Swapping side chains on a nanobody against a bacterial prolyl isomerase

The target is a peptidyl-prolyl cis-trans isomerase from Gammaproteobacteria, an enzyme that speeds rotation about the peptide bond preceding proline. The site spans several strands, which mix hydrophobic and polar side chains, along with a short helix and the surrounding loops.

Target sequence: MIRFETSHGAFVVELFPKEAPITVENFQRYVDDGHFDGTIFHRIVPGFVIQGGGFTADFVNKRTRAPISNEAQNGLKNLRGTLSMARTSDINSATSQFFVNLADNAFLDHGPRDFGYAVFGRSPYGC

The binder is a nanobody of 113 residues, which starts as: QVQLVESGGGLVQPGRSLRLSCAASGYDFIRYYEAWYRQAPGKQRELVASIIIGRSPIYADSVKGRFTISRDNGKNTVYLQMNSLKPEDTAVYYCNVGLLEYWGQGTQVTVSS

Co-folded model of the target and the binder:
């Protein structure tokens, strides 16, 4: 379990370092740096996801470290309450942005049509 | 590279209609999420309408019943049909597709007598 601060208050998550070691290390570094302080959930889509970790309230994108390799092949599914890394169309482009699944979003999982989105944690409240 | 090109904006009188188009290129054609956002001068960008794969479209309360989001499965294009336009709808309209952090240049919509 780790705790980190955003503009929406404290957020507590369980991380999966065995399944997503690169992703968890990257996320932990952003937490330790205070990167998420002042960030908002800039994309809120009811019944789908909430996404944050990149923008402040004035919609300024915070600077990031280099992108990481995509660990979506780790066997974890984008089930309700899980955290996954947001990215561009480049599967290896995730940096600091993440989303929380508000539903079981199986179409985001690794498969033949899409490499998918790397699950690396879960919220105890299914946020 | 992913490119998003919004079009269809213009100056119109209140009560009139416009249809916005968003052409996307340079990305894998997986239609998880397609949305229109708008930003008025001095305001934050706000969600106007969205489609999530396999679910009913979602609309901001201010546009329900007046705006319709749709997509063309044969093209990488998403539309916003805007009926009964009001001066309050004046903004730059942006599309957003997939779980991608790409934004186009936007298309200006001005509703004024």
């Amino acid at each position: 379990m780790i705790r980190f601060e955003t503009s929406h208050g404290a957020f507590v998550v369980e991380l999966f370092p065995k399944e997503a070691p690169i992703t968890v290390e990257n996320f932990q570094r952003y937490v330790d740096d205070g990167h998420f302080d002042g960030t908002i959930f800039h994309r809120i889509v009811p019944g789908f996801v909430i996404q944050g970790g990149g923008f402040t309230a004035d919609f300024v994108n915070k600077r990031t470290r280099a992108p990481i390799s995509n660990e979506a092949q780790n066997g974890l599914k984008n089930l309700r309450g899980t955290l996954s890394m947001a990215r561009t169309s480049d599967i290896n482009s995730a940096t600091s942005q993440f989303f929380v699944n508000l539903a079981d979003n199986a179409f985001l999982d690794h498969g033949p049509r899409d490499f998918g989105y790397a699950v690396f944690g879960r919220s105890p409240y299914g946020c | 590279q992913v490119q998003l090109v919004e079009s269809g904006g213009g100056l119109v009188q209140p009560g009139r209609s416009l249809r916005l188009s968003c052409a996307a290129s340079g990305y894998d054609f997986i239609r998880y999420y397609e949305a229109w956002y708008r930003q008025a001068p001095g305001k934050q960008r706000e969600l106007v309408a969205s489609i999530i794969i396999g679910r009913s479209p979602i609309y901001a309360d201010s546009v329900k019943g007046r705006f319709t989001i749709s997509r063309d499965n044969g093209k990488n294009t998403v539309y916003l049909q805007m009926n009964s336009l009001k001066p309050e709808d004046t903004a730059v309209y942006y599309c957003n597709v997939g779980l991608l952090e790409y934004w186009g240049q936007g298309t200006q919509v001005t509703v004024s007598s």

Nothing here is measured: all structures and outcomes are computed predictions. Residues are numbered sequentially along each chain, without an antibody numbering scheme, and CDR1 to CDR3 are the nanobody's variable loops. Each mutant is made from, and compared with, the best design so far, called the parent sequence.

The first mutant has arginine in place of Tyr33, tyrosine in place of Ile52 and histidine in place of Arg55, and is predicted to bind less avidly than the parent sequence. In the parent, Tyr33 of CDR1 and Ile52 of CDR2 rest on the target's Val45 and Phe48, while Arg55 hydrogen-bonds to the target's Gly47 backbone and Asn105. The mutant cannot be placed reliably on the target, and no single swap can be blamed.

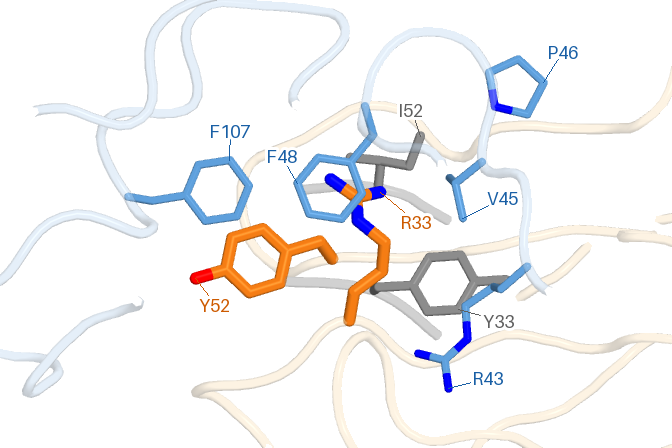
Arginine in place of Tyr33 and tyrosine in place of Ile52, with old side chains gray, new ones orange and target residues, including Val45 and Phe48, blue. Throughout, dashed lines are the polar contacts of just the one model drawn; the description keeps to bonds found in a majority of the models.

Combining tyrosine in place of Ser50, glutamine in place of Gly98 and tyrosine in place of Leu99 is likely a setback. The parent's Ser50 only grazes target Val45. In CDR3, the Gly98 backbone hydrogen-bonds to target Arg43, and Leu99 occupies a hydrophobic pocket formed by the target's Phe48, Phe99, Leu108 and Tyr117. All three swaps add bulk, so crowding is plausible, but the modelled complex is too uncertain to show it.

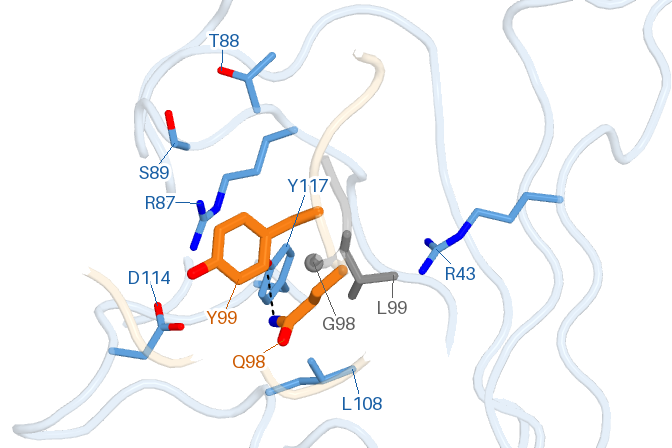
Tyrosine in place of Leu99 and glutamine in place of Gly98, with target Arg43, Leu108 and Tyr117.

The binder with phenylalanine in place of Ile53 is expected to underperform the parent sequence. This CDR2 isoleucine leans on Phe107 in the target's helix. Pairing two aromatic rings may look attractive, but the mutant finds no convincing fit, leaving no new contacts to explain the loss.

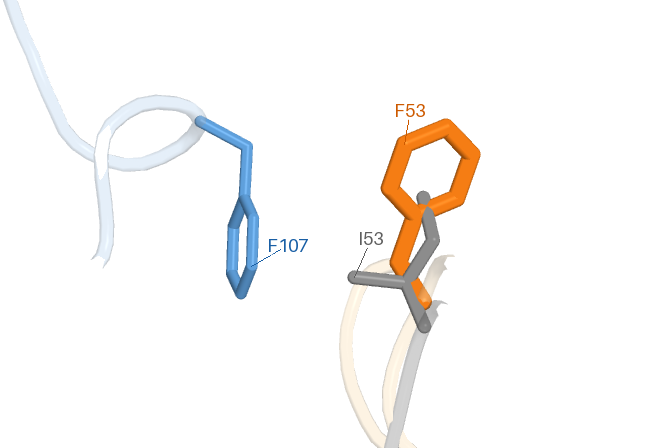
Phenylalanine in place of Ile53, with target Phe107.

The mutant with proline in place of Ser50 and phenylalanine in place of Leu100 is predicted to bind more avidly than the parent sequence. Pro50, in CDR2, settles against target Val45, which serine hardly reaches. Phe100, in CDR3, keeps leucine's contacts with the target's Thr88 and Ser89 and adds a backbone hydrogen bond to target Arg43. Either swap could be responsible, and both are carried forward.

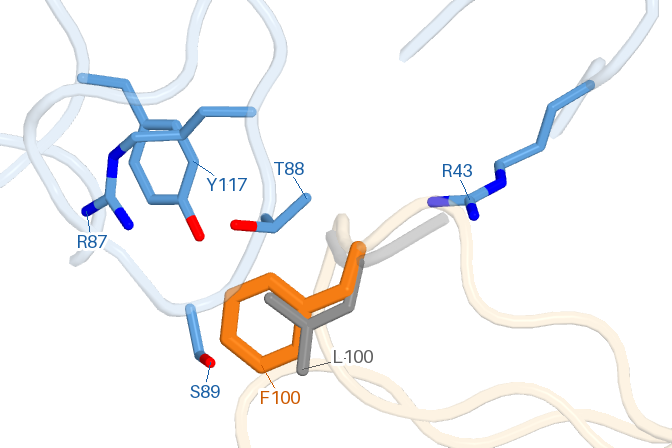
Phenylalanine in place of Leu100, with target Arg43, Thr88 and Ser89.

Together, proline in place of Ile30, aspartate in place of Asn96 and phenylalanine in place of Leu99 are likely a large improvement. Ile30 of CDR1 touches target Arg113 in the parent, whereas proline makes no lasting contact. In CDR3, Asp96 turns a hydrogen bond with target Arg43 into a salt bridge. The binder's new Phe99 stays in the pocket, exchanging target Phe48 for Val49, Gln51 and Ala86, and its backbone hydrogen-bonds to that glutamine. Charge pairing and a fuller pocket may both contribute, and all three swaps join the parent sequence.

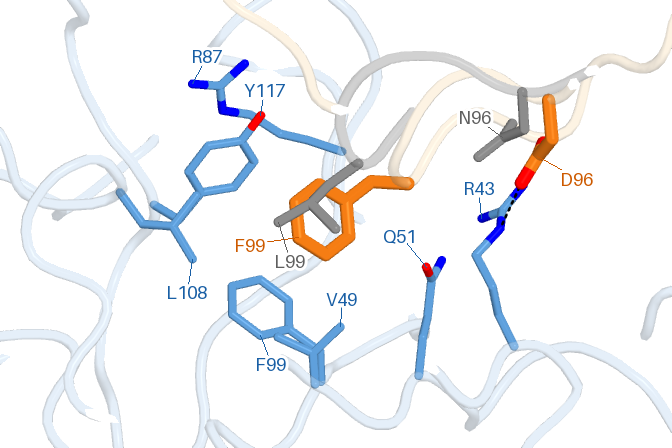
Phenylalanine in place of Leu99 and aspartate in place of Asn96, with target Arg43, Val49, Gln51 and Phe99.

The binder with glutamine in place of Asp96 is computed to underperform the parent sequence. The salt bridge to target Arg43 dwindles to a glancing contact, and the binder's Glu101 loses a hydrogen bond to target Gln97. This lone swap suggests that a short, negative side chain suits the arginine better than a longer, neutral one.

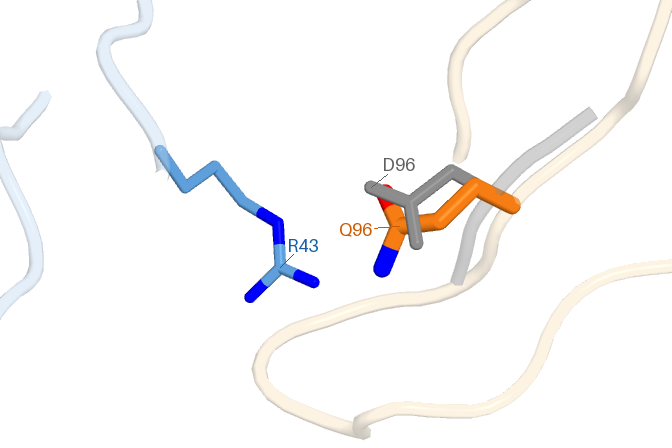
Glutamine in place of Asp96, with target Arg43.

With proline in place of Arg31, lysine in place of Arg55 and lysine in place of Phe99, the next mutant is expected to bind far less avidly than the parent sequence. The parent's Arg31 contacts target Arg113 and Asp114, and its Arg55 hydrogen-bonds to target Gly47, Asp104 and Asn105. No dependable complex emerges for the mutant. Putting a charge where the binder's Phe99 fills a hydrophobic pocket is probably costly, though the other swaps may matter too.

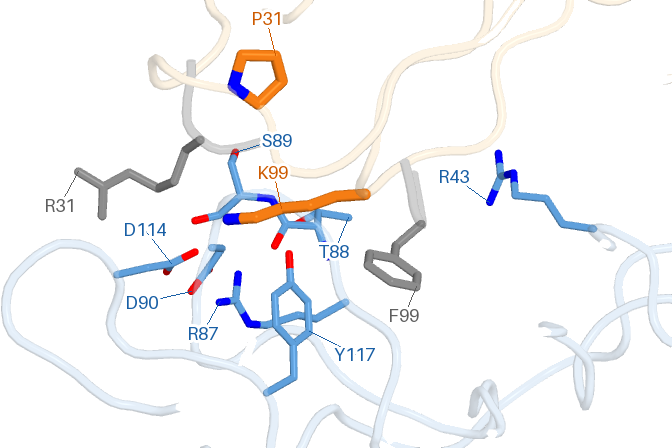
Lysine in place of Phe99 and proline in place of Arg31, laid onto the parent's pose, with target Arg43, Asp114 and Tyr117.

The combination of isoleucine in place of Tyr32, valine in place of Ile52 and proline in place of Phe99 is likely a setback. Binder position 32 moves from target Ser89 to Phe107, while the shorter Val52 keeps target Phe48 but loses Phe107. Pro99 retains only part of the pocket and loses the backbone hydrogen bond to target Gln51. Each new side chain is smaller, so looser packing is a reasonable explanation.

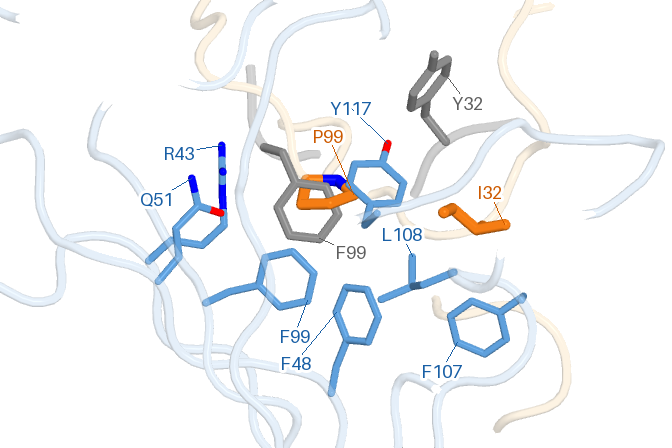
Proline in place of Phe99 and isoleucine in place of Tyr32, with target Phe99, Phe107, Leu108 and Tyr117.

The binder with histidine in place of Tyr33, isoleucine in place of Pro50 and tyrosine in place of Ile52 is predicted to fall far short of the parent sequence. Between them, the original residues cover a hydrophobic patch made of the target's Val45, Phe48 and Phe107. The swaps may spoil that fit, but the mutant's position is too uncertain to say how.

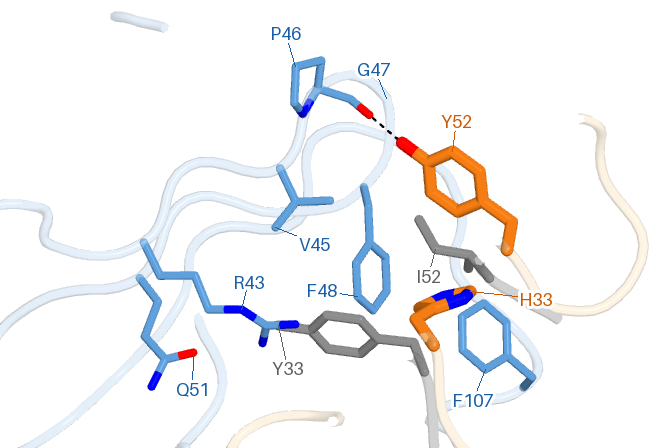
Tyrosine in place of Ile52 and histidine in place of Tyr33, with target Val45, Phe48 and Phe107.

The mutant with leucine in place of Ile52 and tyrosine in place of Phe99 is modelled as binding far less avidly than the parent sequence. The binder shifts on the target, Leu52 loses target Phe107, and Tyr99 touches only target Tyr117. Tyrosine differs from phenylalanine by just a hydroxyl, which the pocket may tolerate poorly, although its effect cannot be separated from the leucine's.

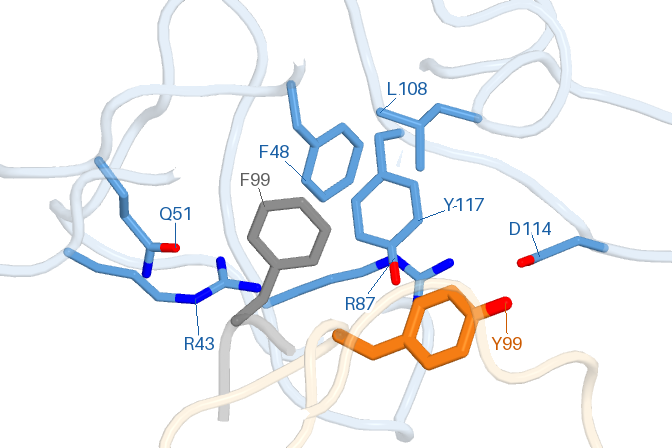
Tyrosine in place of Phe99, with target Phe48, Gln51, Leu108 and Tyr117.

Methionine in place of the binder's Phe99 is likely a wash. It lies against the target's Phe48, Phe99 and Tyr117, giving up several of the ring's contacts, while the binder's Tyr32 moves onto target Phe107 and Leu108. A flexible hydrophobic chain seems able to stand in for the ring here. The parent sequence keeps phenylalanine.

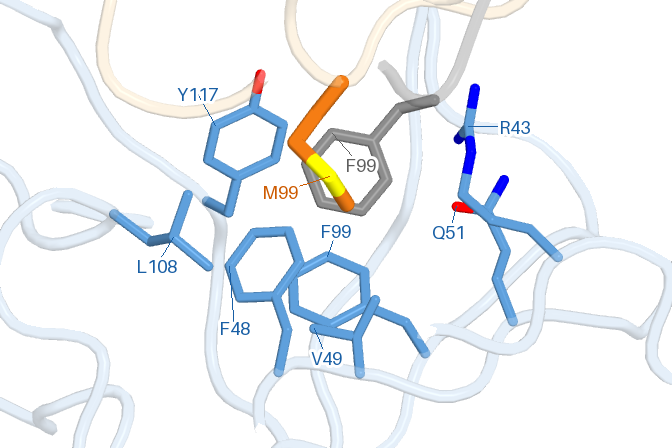
Methionine in place of Phe99, with target Phe48, Phe99 and Tyr117.

The binder with arginine in place of Tyr32 is predicted to outbind the parent sequence. Where tyrosine rests on target Ser89, arginine lies along target Phe107 and Tyr117, hydrogen-bonds to the latter and forms a salt bridge with target Asp114. Its long stem and charged tip appear well matched to aromatic rings beside an acid. A few hydrogen bonds disappear elsewhere, but the swap is kept.

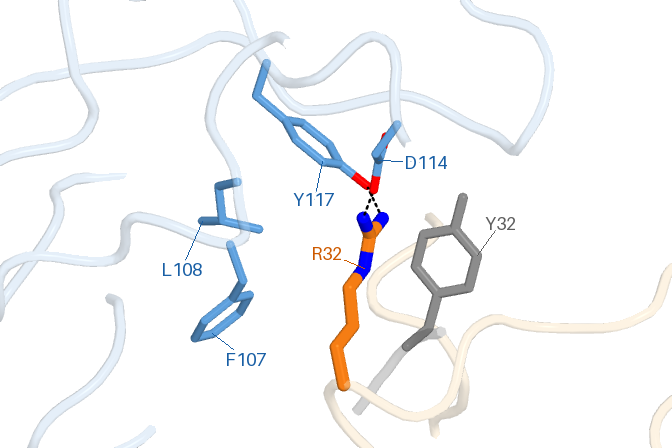
Arginine in place of Tyr32, with the old binder laid onto the new pose beside target Phe107, Asp114 and Tyr117.

The mutant with histidine in place of Tyr33 alone is expected to bind far less avidly than the parent sequence. Tyrosine covers the target's Val45 and Phe48, and with histidine the binder has no well-defined placement. The smaller, more polar ring probably serves this hydrophobic patch poorly, which may also help explain the earlier mutants that lack Tyr33.

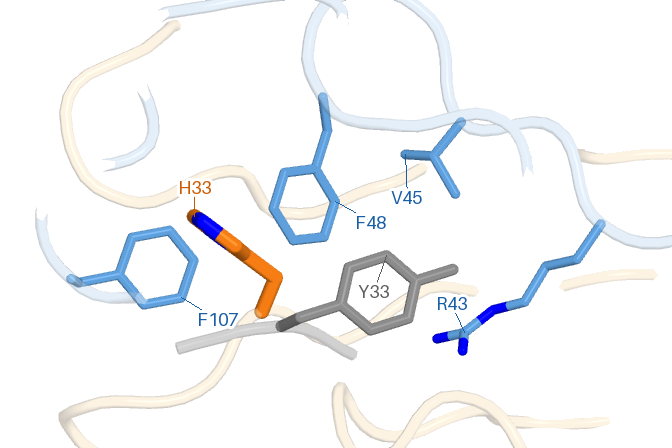
Histidine in place of Tyr33, with target Val45 and Phe48.

Pairing methionine in place of Phe99 with glutamine in place of Tyr102 is likely a setback. Met99 remains in the pocket but no longer reaches target Leu108 or Tyr117. At the end of CDR3, Gln102 keeps target Thr88 but loses tyrosine's packing and hydrogen bonds with target Ser89. Methionine's earlier neutral result casts suspicion on the glutamine, though the parent sequence has changed since then.

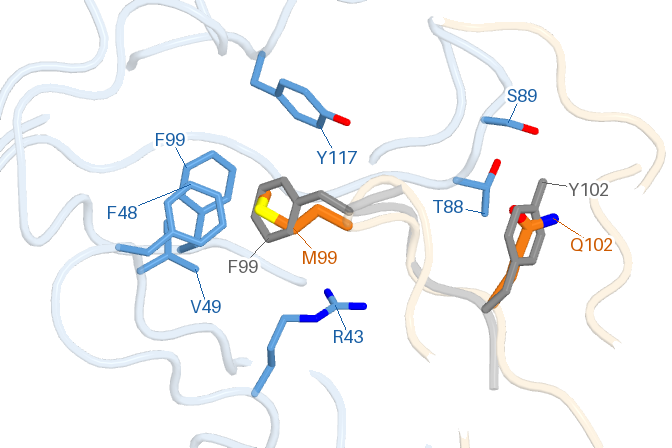
Methionine in place of Phe99 and glutamine in place of Tyr102, with target Phe48, Thr88, Ser89 and Tyr117.

The binder with leucine in place of Glu101 is computed to underperform the parent sequence by a wide margin. This CDR3 glutamate forms a salt bridge with target Arg43 and hydrogen-bonds to the target's His42, Gln51 and, backbone to backbone, Arg87. Leucine touches target Ala86, Arg87, Thr88 and Gln97 but makes none of those bonds. Packing apparently cannot replace the polar network.

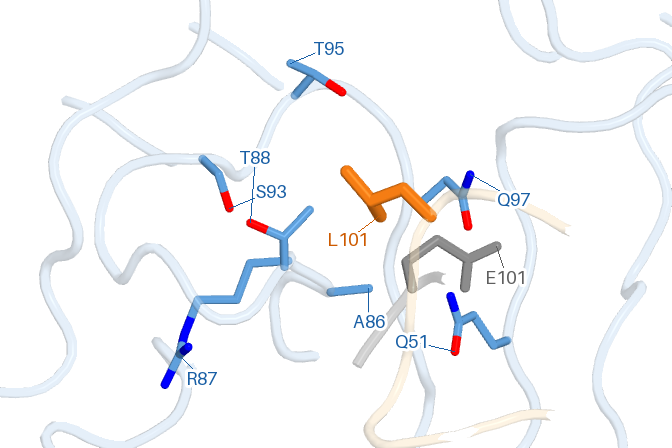
Leucine in place of Glu101, with target Gln51, Ala86, Arg87 and Gln97.

The mutant with serine in place of Pro50, a return to the starting residue, is predicted to bind far more avidly than the parent sequence, and is kept. Serine merely brushes target Val45, where proline sits closely, while the binder's Arg55 regains a hydrogen bond to the backbone of target Asp104. These contacts hardly explain so large a gain; perhaps proline strains the binder's backbone. In hindsight, Phe100 probably accounts for the improvement it shares with Pro50, a reason to retest swaps that arrive together.

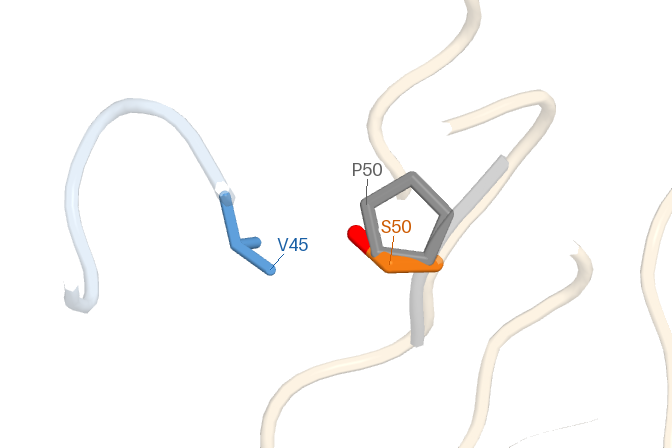
Serine in place of Pro50, with target Val45.

This last mutant is the best design overall, predicted to bind far better than the start. It carries Pro30, Arg32, Asp96, Phe99 and Phe100.

Final sequence: QVQLVESGGGLVQPGRSLRLSCAASGYDFPRRYEAWYRQAPGKQRELVASIIIGRSPIYADSVKGRFTISRDNGKNTVYLQMNSLKPEDTAVYYCDVGFFEYWGQGTQVTVSS

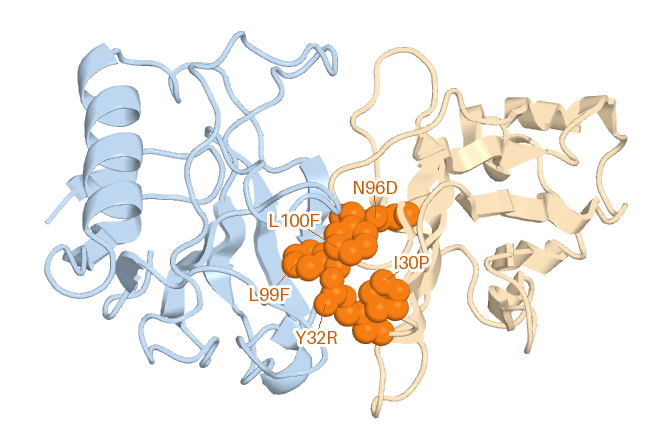
The whole final complex, with the target pale blue, the binder pale orange and side chains that differ from the start as orange spheres.

Against this target, the predictions favor a CDR3 that combines negative charge with hydrophobic bulk. The binder's Asp96 and Glu101 pair with target Arg43, while position 99 fills the pocket with phenylalanine, or in one background methionine. Aromatic residues at binder positions 100 and 102 cover target Thr88 and Ser89. In the other loops, the predictions favor Arg32 facing target Asp114, Arg55 bonding to the target's loops, and Tyr33, Ile52 and Ile53 over the target's Val45, Phe48 and Phe107. The binder's Pro30 has no demonstrated role of its own.

The clearest things to avoid in the binder are glutamine at 96, leucine at 101, histidine at 33, phenylalanine at 53 and proline at 50. With less certainty, because these swaps come only in combinations, the predictions also disfavor lysine, tyrosine or proline at 99 and the replacement of Ile52, Arg55 or Tyr102.